Researcher: A phenylalanine on a helix of Blautia acylphosphatase sits where both chains of this antibody Fv meet the target.

The target sequence is: MLWKKLRERSWRGFQEINADGYGENDMGTKIRRGFSFWGRVQGVGFRYKMYYLAQKYNATGWVQNECNGSVTAQVQGEEVSIDMILQALFHDRYISIEQMDVKELPLVEDERKFSMRN

The starting Fv is: VH: QVQLVQSGAEVKKPGASVKVSCKASGYSLRYSAINWVRQATGQGLEWMGGMVPVLGITGYAQKFQGRVTMTTNTAISTAYMELSSLRSEDTAVYYCVRYPLVYSSGGDGDYHVPWGQGTLVTVSS VL: QSVLTQPPSASGTPGQRVTISCSGSSSDIGSKYVSWYQQLPGTAPKLLIYSDNNRASGVPDRFSGSKSGTSASLAIGGLQSEDEADYYCAATVNKIIQEQVFGGGTRLTVL

Folding the sequences together gives this model.
Amino acid sequence: MLWKKLRERSWRGFQEINADGYGENDMGTKIRRGFSFWGRVQGVGFRYKMYYLAQKYNATGWVQNECNGSVTAQVQGEEVSIDMILQALFHDRYISIEQMDVKELPLVEDERKFSMRN
Amino acid sequence: QVQLVQSGAEVKKPGASVKVSCKASGYSLRYSAINWVRQATGQGLEWMGGMVPVLGITGYAQKFQGRVTMTTNTAISTAYMELSSLRSEDTAVYYCVRYPLVYSSGGDGDYHVPWGQGTLVTVSS
Amino acid sequence: QSVLTQPPSASGTPGQRVTISCSGSSSDIGSKYVSWYQQLPGTAPKLLIYSDNNRASGVPDRFSGSKSGTSASLAIGGLQSEDEADYYCAATVNKIIQEQVFGGGTRLTVL
């Protein structure tokens, strides 16, 4: 059971994101997205990885463990940056995201950092 | 209107390969989960695999692992499914299906799941 | 059987209410989102119900879905002749790529 589940979640047909399909306005414009992640997402370094990726891709916002076992986050930055953060999380060896909900959010003015909460 | 239009019917011999295309209009494939589902004549639906281009994720049903390849060209909004080493039991109608990845707040956005019209692949000696 | 079980056939007369069942285990149904598809003769499937009980866009409100324990149900009220079709339940095994396991299908005949 666990071995089959992990094997099925290894994403055997991996393809890397590229910039194709991102419009010129998308490349300079900041957006904000809210996320809820479920699966093997707590106790596996999720928040630390997202913090690191946010620094790497110049995104701001926060990430937080929830009591129900999920991880929630808000991420603000260029769309391609947010997409690259997601791609890296989905390809992590220890993180297994089984469900993700995504919402568009209003921008937060003067947000300058990405914080780990909880 | 969102539509998926697939390539035409194919007749193949055992051992050959087939590549079915699925062109989308009215939305971006990048923010979609694109699935391939087949149906043999008079039989039920069988999930073959799916991909999410923006996440760089592809997954295949274990039955097809090793002989199916699913790809996209997002610039022309087209998904492809290639099945190799064809056998007579691969005779079926092959469908592409699109699911949205990103939703609007409030949960009543465009949850629109179009299916392609289907592509009949016949494998006969 | 480790997958979803549907009766192979169902029938009703116009105006009646018909229910189509979809049975599995708690791990196949109870913990998973269930969808329902309609397939008219000679056509591609069409999504009717998603996430157990939500109607897809354009689906009349006489179609409804429910789930209890290890069983899911599609109810069709006010049965009409155009409802004669094959109906499939599906459980979502992976919500990211939308990996689904389909039931065997139920052929609904309108008498």
């Amino acid at each position: 059971m666990l071995w089959k589940k992990l094997r099925e979640r290894s994403w055997r047909g991996f393809q890397e994101i590229n910039a194709d399909g991102y419009g010129e306005n998308d490349m300079g414009t900041k957006i904000r997205r809210g996320f809820s992640f479920w699966g093997r997402v707590q106790g596996v370094g999720f928040r630390y990885k997202m913090y690191y990726l946010a620094q790497k891709y110049n995104a701001t916002g926060w990430v937080q463990n929830e009591c129900n076992g999920s991880v929630t986050a808000q991420v603000q930055g260029e769309e391609v940056s947010i997409d690259m953060i997601l791609q890296a999380l989905f390809h992590d060896r220890y993180i297994s995201i089984e469900q993700m909900d995504v919402k568009e959010l209003p921008l937060v003015e003067d947000e300058r950092k990405f914080s780990m909460r909880n | 209107q969102v539509q998926l239009v697939q390539s035409g019917a194919e007749v193949k011999k055992p051992g050959a390969s087939v590549k079915v295309s699925c062109k989308a209009s009215g939305y971006s494939l990048r923010y979609s989960a694109i699935n391939w589902v087949r149906q043999a004549t008079g039989q039920g639906l069988e999930w073959m695999g799916g991909m999410v281009p923006v996440l760089g994720i592809t997954g295949y049903a274990q039955k097809f692992q090793g002989r199916v390849t699913m790809t996209t060209n997002t610039a022309i909004s087209t998904a492809y499914m290639e099945l190799s080493s064809l056998r007579s039991e691969d005779t079926a109608v092959y469908y592409c299906v699109r699911y949205p990845l990103v939703y609007s707040s409030g949960g009543d956005g465009d949850y629109h799941v179009p299916w392609g019209q289907g592509t009949l692949v016949t494998v006969s000696s | 059987q480790s997958v979803l079980t549907q009766p192979p056939s169902a029938s009703g007369t116009p105006g009646q209410r018909v229910t189509i069942s979809c049975s599995g285990s708690s791990s196949d149904i109870g913990s998973k989102y269930v969808s329902w598809y309609q397939q008219l003769p000679g056509t591609a499937p069409k999504l009717l119900i998603y996430s157990d009980n939500n109607r897809a866009s354009g689906v009349p409100d006489r179609f409804s879905g429910s789930k209890s324990g290890t069983s899911a149900s599609l109810a069709i009220g006010g049965l009409q002749s155009e409802d004669e079709a094959d109906y499939y339940c599906a459980a979502t095994v992976n919500k990211i790529i939308q990996e689904q396991v389909f039931g065997g299908g139920t052929r609904l005949t309108v008498l």

Modeller: That is F90, touched by VH L55, VH I57 and VL I96. Numbering runs sequentially along each chain, and residues without VH or VL belong to the target. Every structure and effect here comes from computed models and their comparison, not from measurement.

Researcher: VH V102, in CDR-H3, rests against the target's own V102, on a strand. Does VH V102W make a better predicted binder?

Modeller: Yes, it does, and it becomes the current lead. The pose shifts, and tryptophan reaches M100 as well as V102. Its broad ring probably covers more of this hydrophobic patch.

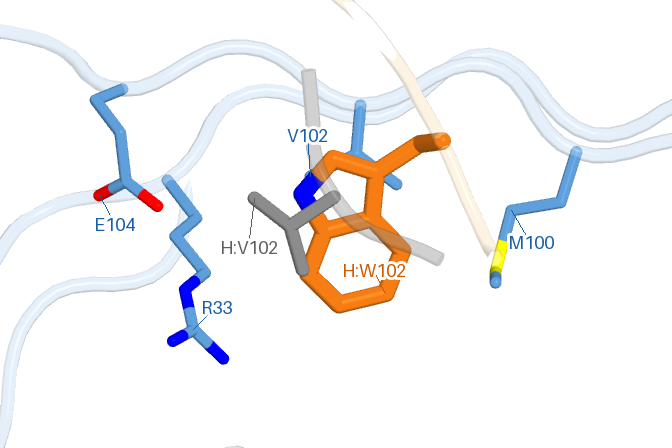
VH V102W near R33, M100 and V102, with the old side chain gray, the new one orange and target residues blue. These views use one predicted model apiece and draw its polar contacts as dashes; only those that persist from model to model count as bonds in the text.

Researcher: VH Y31, in CDR-H1, contacts R33 and hydrogen-bonds to E79 and D83, while VL V93 grazes L2. Is VH Y31M/VL V93G likely to strengthen binding?

Modeller: No, it probably weakens it greatly. Methionine only brushes those partners, glycine makes no stable contact, and VH W102 loses M100 as the pose moves. The missing tyrosine hydroxyl is a plausible cause, though neither replacement is isolated.

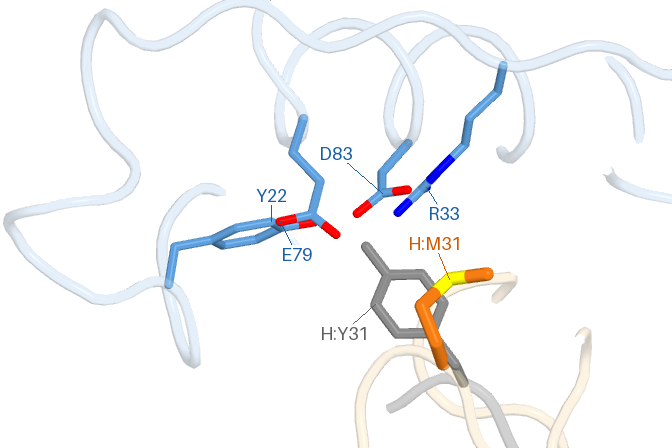
VH Y31M beside R33, E79 and D83.

Researcher: VH L55, in CDR-H2, lies against L86 and F90; VL E99 has no regular partner. Does the VH L55W/VL E99I variant lose predicted affinity?

Modeller: Yes, modelled affinity is lost. Tryptophan keeps both contacts, reaches M100 and hydrogen-bonds to D83, while VL I99 stays unengaged. The pose shifts, so the extra bulk may fit poorly despite touching more.

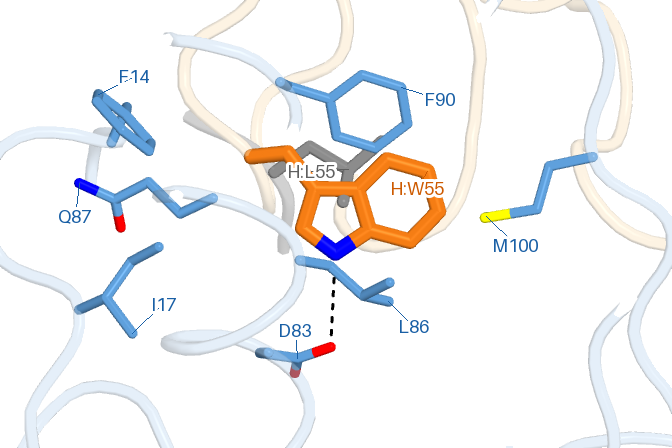
VH L55W among D83, L86, F90 and M100.

Researcher: In CDR-H2, VH V54 touches D83, VH I57 meets W11 and F90, and VH G59 skims W11. In what direction, if any, would VH V54T/I57E/G59Q move binding?

Modeller: Sharply downward, in the prediction. No reliable pose emerges, so the new contacts are unknown. A charge beside two aromatic rings could be costly, but the other replacements may contribute.

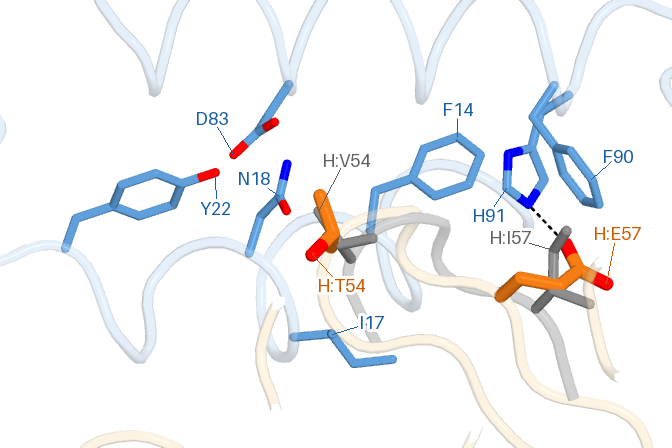
VH I57E and VH V54T with D83, F90 and H91.

Researcher: VH R30, in CDR-H1, lies against Y22 and hydrogen-bonds to the G21 backbone. Does VH R30K make a better binder?

Modeller: No, it's predicted to be no different, so the current lead stays. Lysine forms a salt bridge with D83 instead, and VH I57 leaves W11 in the shifted pose. Gains and losses seem to cancel.

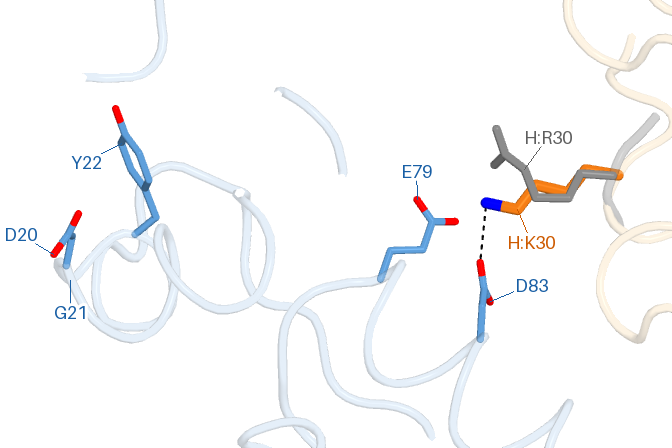
VH R30K near G21, Y22 and D83.

Researcher: In CDR-H2, VH G56 makes a backbone hydrogen bond to H91, and VH T58 touches G13. Is VH G56I/T58V likely to strengthen binding?

Modeller: Yes, likely, and both join the current lead. Isoleucine keeps the bond and adds I17 and Q87, while valine grazes F14. As the pose adjusts, the VH L55 backbone also bonds to H91, though VH I57 leaves F90. Filling space beside the helix may help, but the pair shares the credit.

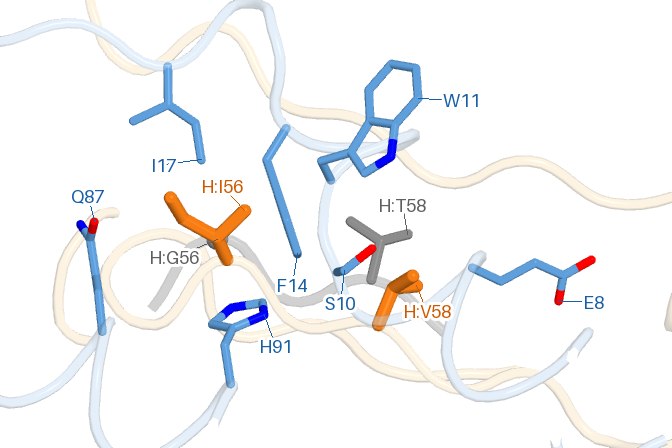
VH G56I/T58V with F14, I17, Q87 and H91.

Researcher: VH P53 brushes I17, and VH L55 now engages L86, F90 and H91. Does the VH P53V/L55P variant lose affinity?

Modeller: Yes, a large loss is predicted, with no dependable pose. Relocating a proline may distort CDR-H2, besides removing leucine's hydrophobic reach.

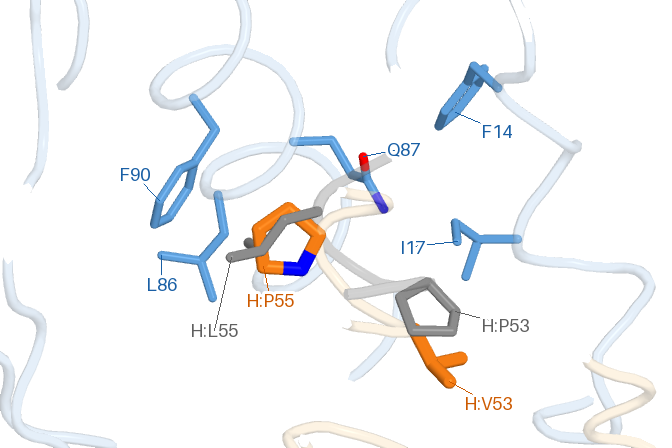
VH P53V/L55P near I17, L86 and F90.

Researcher: VH R30 touches Y22, VH I56 meets I17, Q87 and H91, and VH Y103 skims target V102. Which way, if any, would VH R30I/I56V/Y103F move binding?

Modeller: Downward, as modelled. VH I30 and VH F103 keep their predecessors' contacts, while VH V56 trades I17 for W11 in a shifted pose. Such similar contacts don't explain the decline.

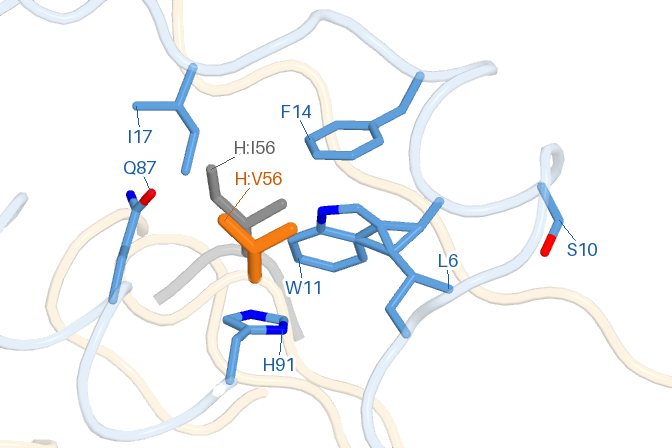
VH I56V among W11, I17, Q87 and H91.

Researcher: The current lead still has VH R30 against Y22. Does VH R30P make a better binder?

Modeller: No, a much worse one, by prediction. The pose moves and proline finds no lasting partner. Its short, rigid ring probably cannot reach the target and may strain CDR-H1.

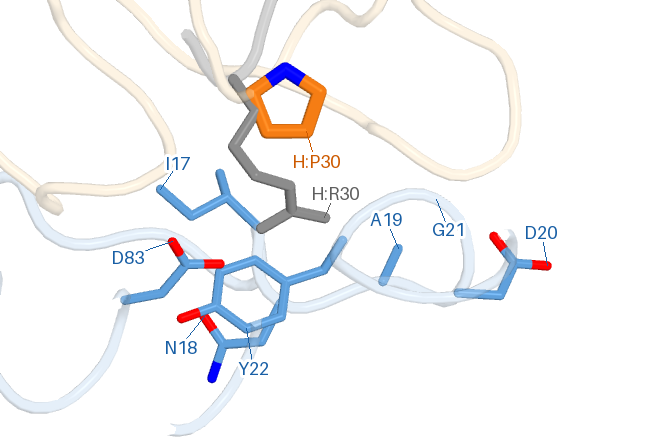
VH R30P near G21, Y22 and D83.

Researcher: VH L55 sits against L86 and F90, whereas VH S104 in CDR-H3 has no consistent contact. Is VH L55N/S104A likely to strengthen binding?

Modeller: No, it probably weakens it severely, and the pose is too uncertain to read. A polar amide would suit that hydrophobic patch poorly, although the alanine's effect can't be separated.

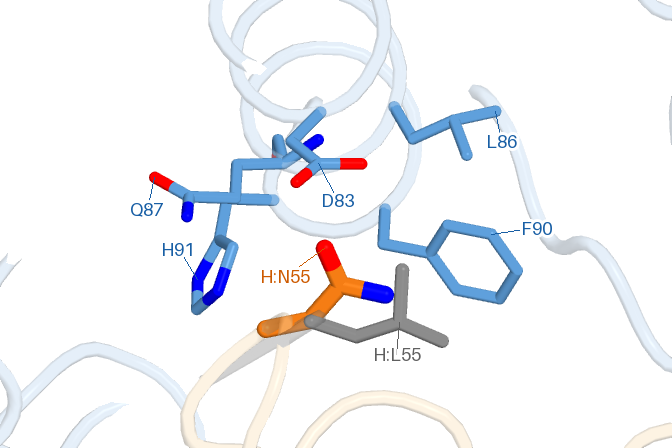
VH L55N, laid onto the earlier design's pose, beside L86, F90 and H91.

Researcher: Take that leucine alone, with its L86 and F90 contacts and backbone bond to H91. Does the VH L55I variant lose affinity?

Modeller: Yes, computed affinity falls steeply. Yet isoleucine keeps all those interactions, and VH I57 regains F90, so the contacts offer no explanation. Perhaps branching nearer the backbone fits this spot badly.

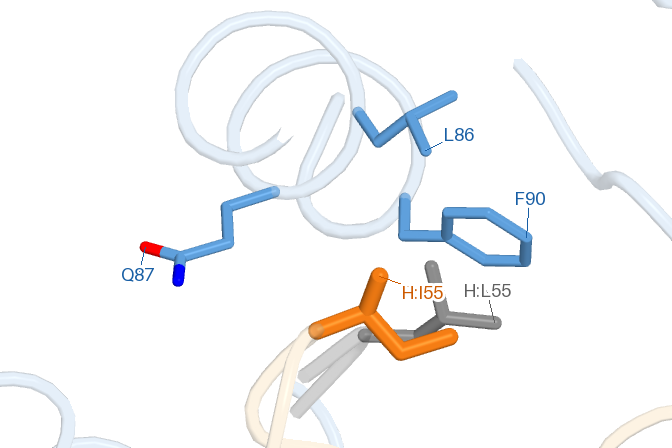
VH L55I against L86, Q87 and F90.

Researcher: VH L29 has no stable target contact, VH R30 touches Y22, and VH Y103 grazes target V102. In what direction, if any, would VH L29I/R30K/Y103K move binding?

Modeller: Upward, in the prediction, and all three enter the current lead. The pose shifts and VH K30 forms a salt bridge with D83; the other two have no steady partner. VH R30K alone was neutral in an earlier round, so the gain probably depends on its companions or the altered CDR-H2.

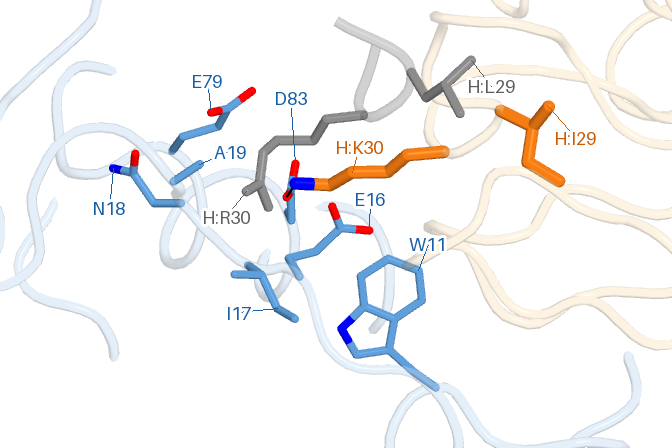
VH L29I/R30K near I17, E79 and D83.

Researcher: VH I56 now contacts Q87 and H91, VL Y33 brushes Q99, and VL E99 remains unengaged. Does VH I56L/VL Y33T/VL E99W make a better binder?

Modeller: No, it's modelled as about the same, and isn't kept. In a shifted pose, leucine adds W11 and F14, threonine loses Q99, and tryptophan reaches L2 and W3. The added contacts may be worth little, or be offset elsewhere.

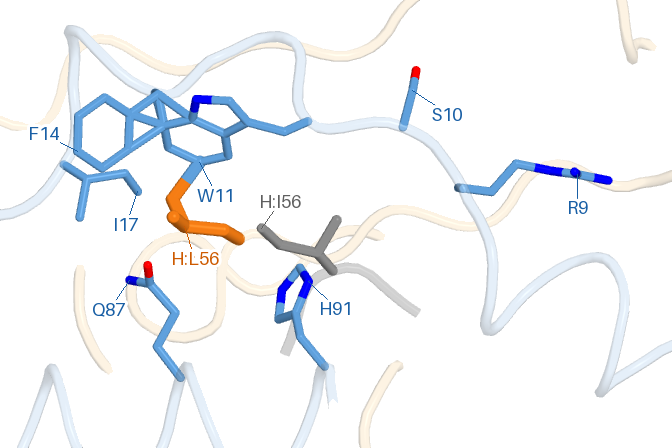
VH I56L with W11, F14, Q87 and H91.

Researcher: VH K30 pairs with D83, and VL I96 in CDR-L3 lies across F90, I97, E98 and Q99. Is VH K30R/VL I96V likely to strengthen binding?

Modeller: No, it probably weakens it. Arginine returns to G21 and Y22 and pairs with E79 instead, while the shorter valine loses I97. Either the changed salt bridge or the reduced packing could be responsible.

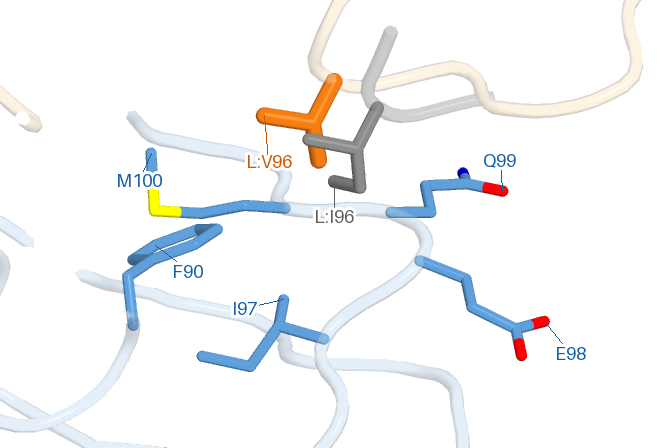
VL I96V beside F90, I97, E98 and Q99.

Researcher: VH V54 touches D83 and bonds through its backbone to Q87; VH V58 and VL I97 lack regular partners. Does the VH V54T/VH V58W/VL I97L variant lose affinity?

Modeller: Yes, predicted affinity drops greatly. Threonine keeps the old contacts, tryptophan meets F14, and leucine stays unengaged as the pose shifts. The contacts don't reveal why. Both rounds containing VH V54T fare badly, but neither isolates it.

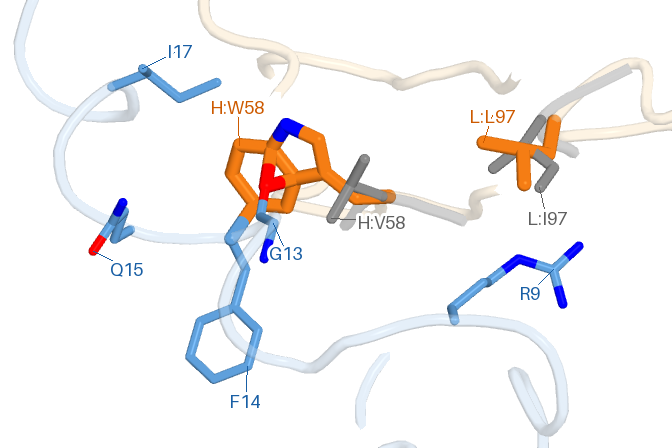
VH V58W and VL I97L near G13 and F14, with the old binder laid onto the new pose.

Researcher: Which design comes out best overall?

Modeller: The one carrying VH L29I/R30K/G56I/T58V/V102W/Y103K, with VL unchanged. It is predicted to bind far better than the start, with a confidently modelled interface.

Its sequence is: VH: QVQLVQSGAEVKKPGASVKVSCKASGYSIKYSAINWVRQATGQGLEWMGGMVPVLIIVGYAQKFQGRVTMTTNTAISTAYMELSSLRSEDTAVYYCVRYPLWKSSGGDGDYHVPWGQGTLVTVSS VL: QSVLTQPPSASGTPGQRVTISCSGSSSDIGSKYVSWYQQLPGTAPKLLIYSDNNRASGVPDRFSGSKSGTSASLAIGGLQSEDEADYYCAATVNKIIQEQVFGGGTRLTVL

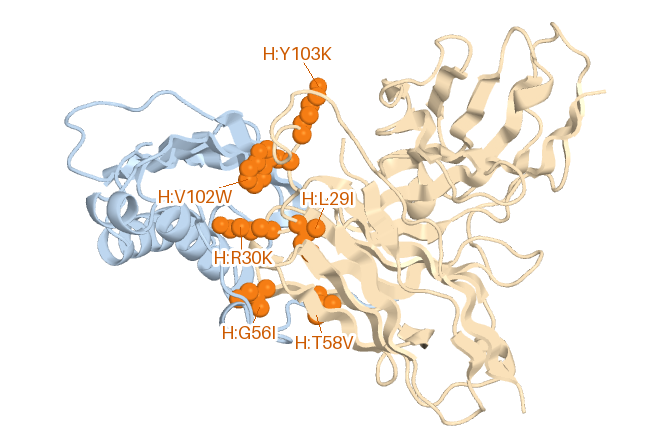
The final complex, with the target pale blue, the binder pale orange and side chains that differ from the start as orange spheres.

Researcher: What does this target want from a binder?

Modeller: The predictions favor polar partners for the helix's acidic end: lysine at VH 30 for D83, though arginine does as well in one setting, and tyrosine at VH 31 for E79, D83 and nearby R33. Further along, they favor a hydrophobic CDR-H2, with valine at VH 54, leucine at VH 55 against L86 and F90, isoleucine or perhaps leucine at VH 56, and backbone hydrogen bonds to Q87 and H91. On the strands, they favor tryptophan at VH 102 over M100 and V102, and isoleucine at VL 96 spanning F90 and I97 to Q99.

They argue against proline at VH 30 and against replacing VH L55, even with isoleucine. Less certainly, since the replacements come in groups, they discourage losing VH Y31, putting threonine at VH 54 or an acid at VH 57, and shortening VL I96.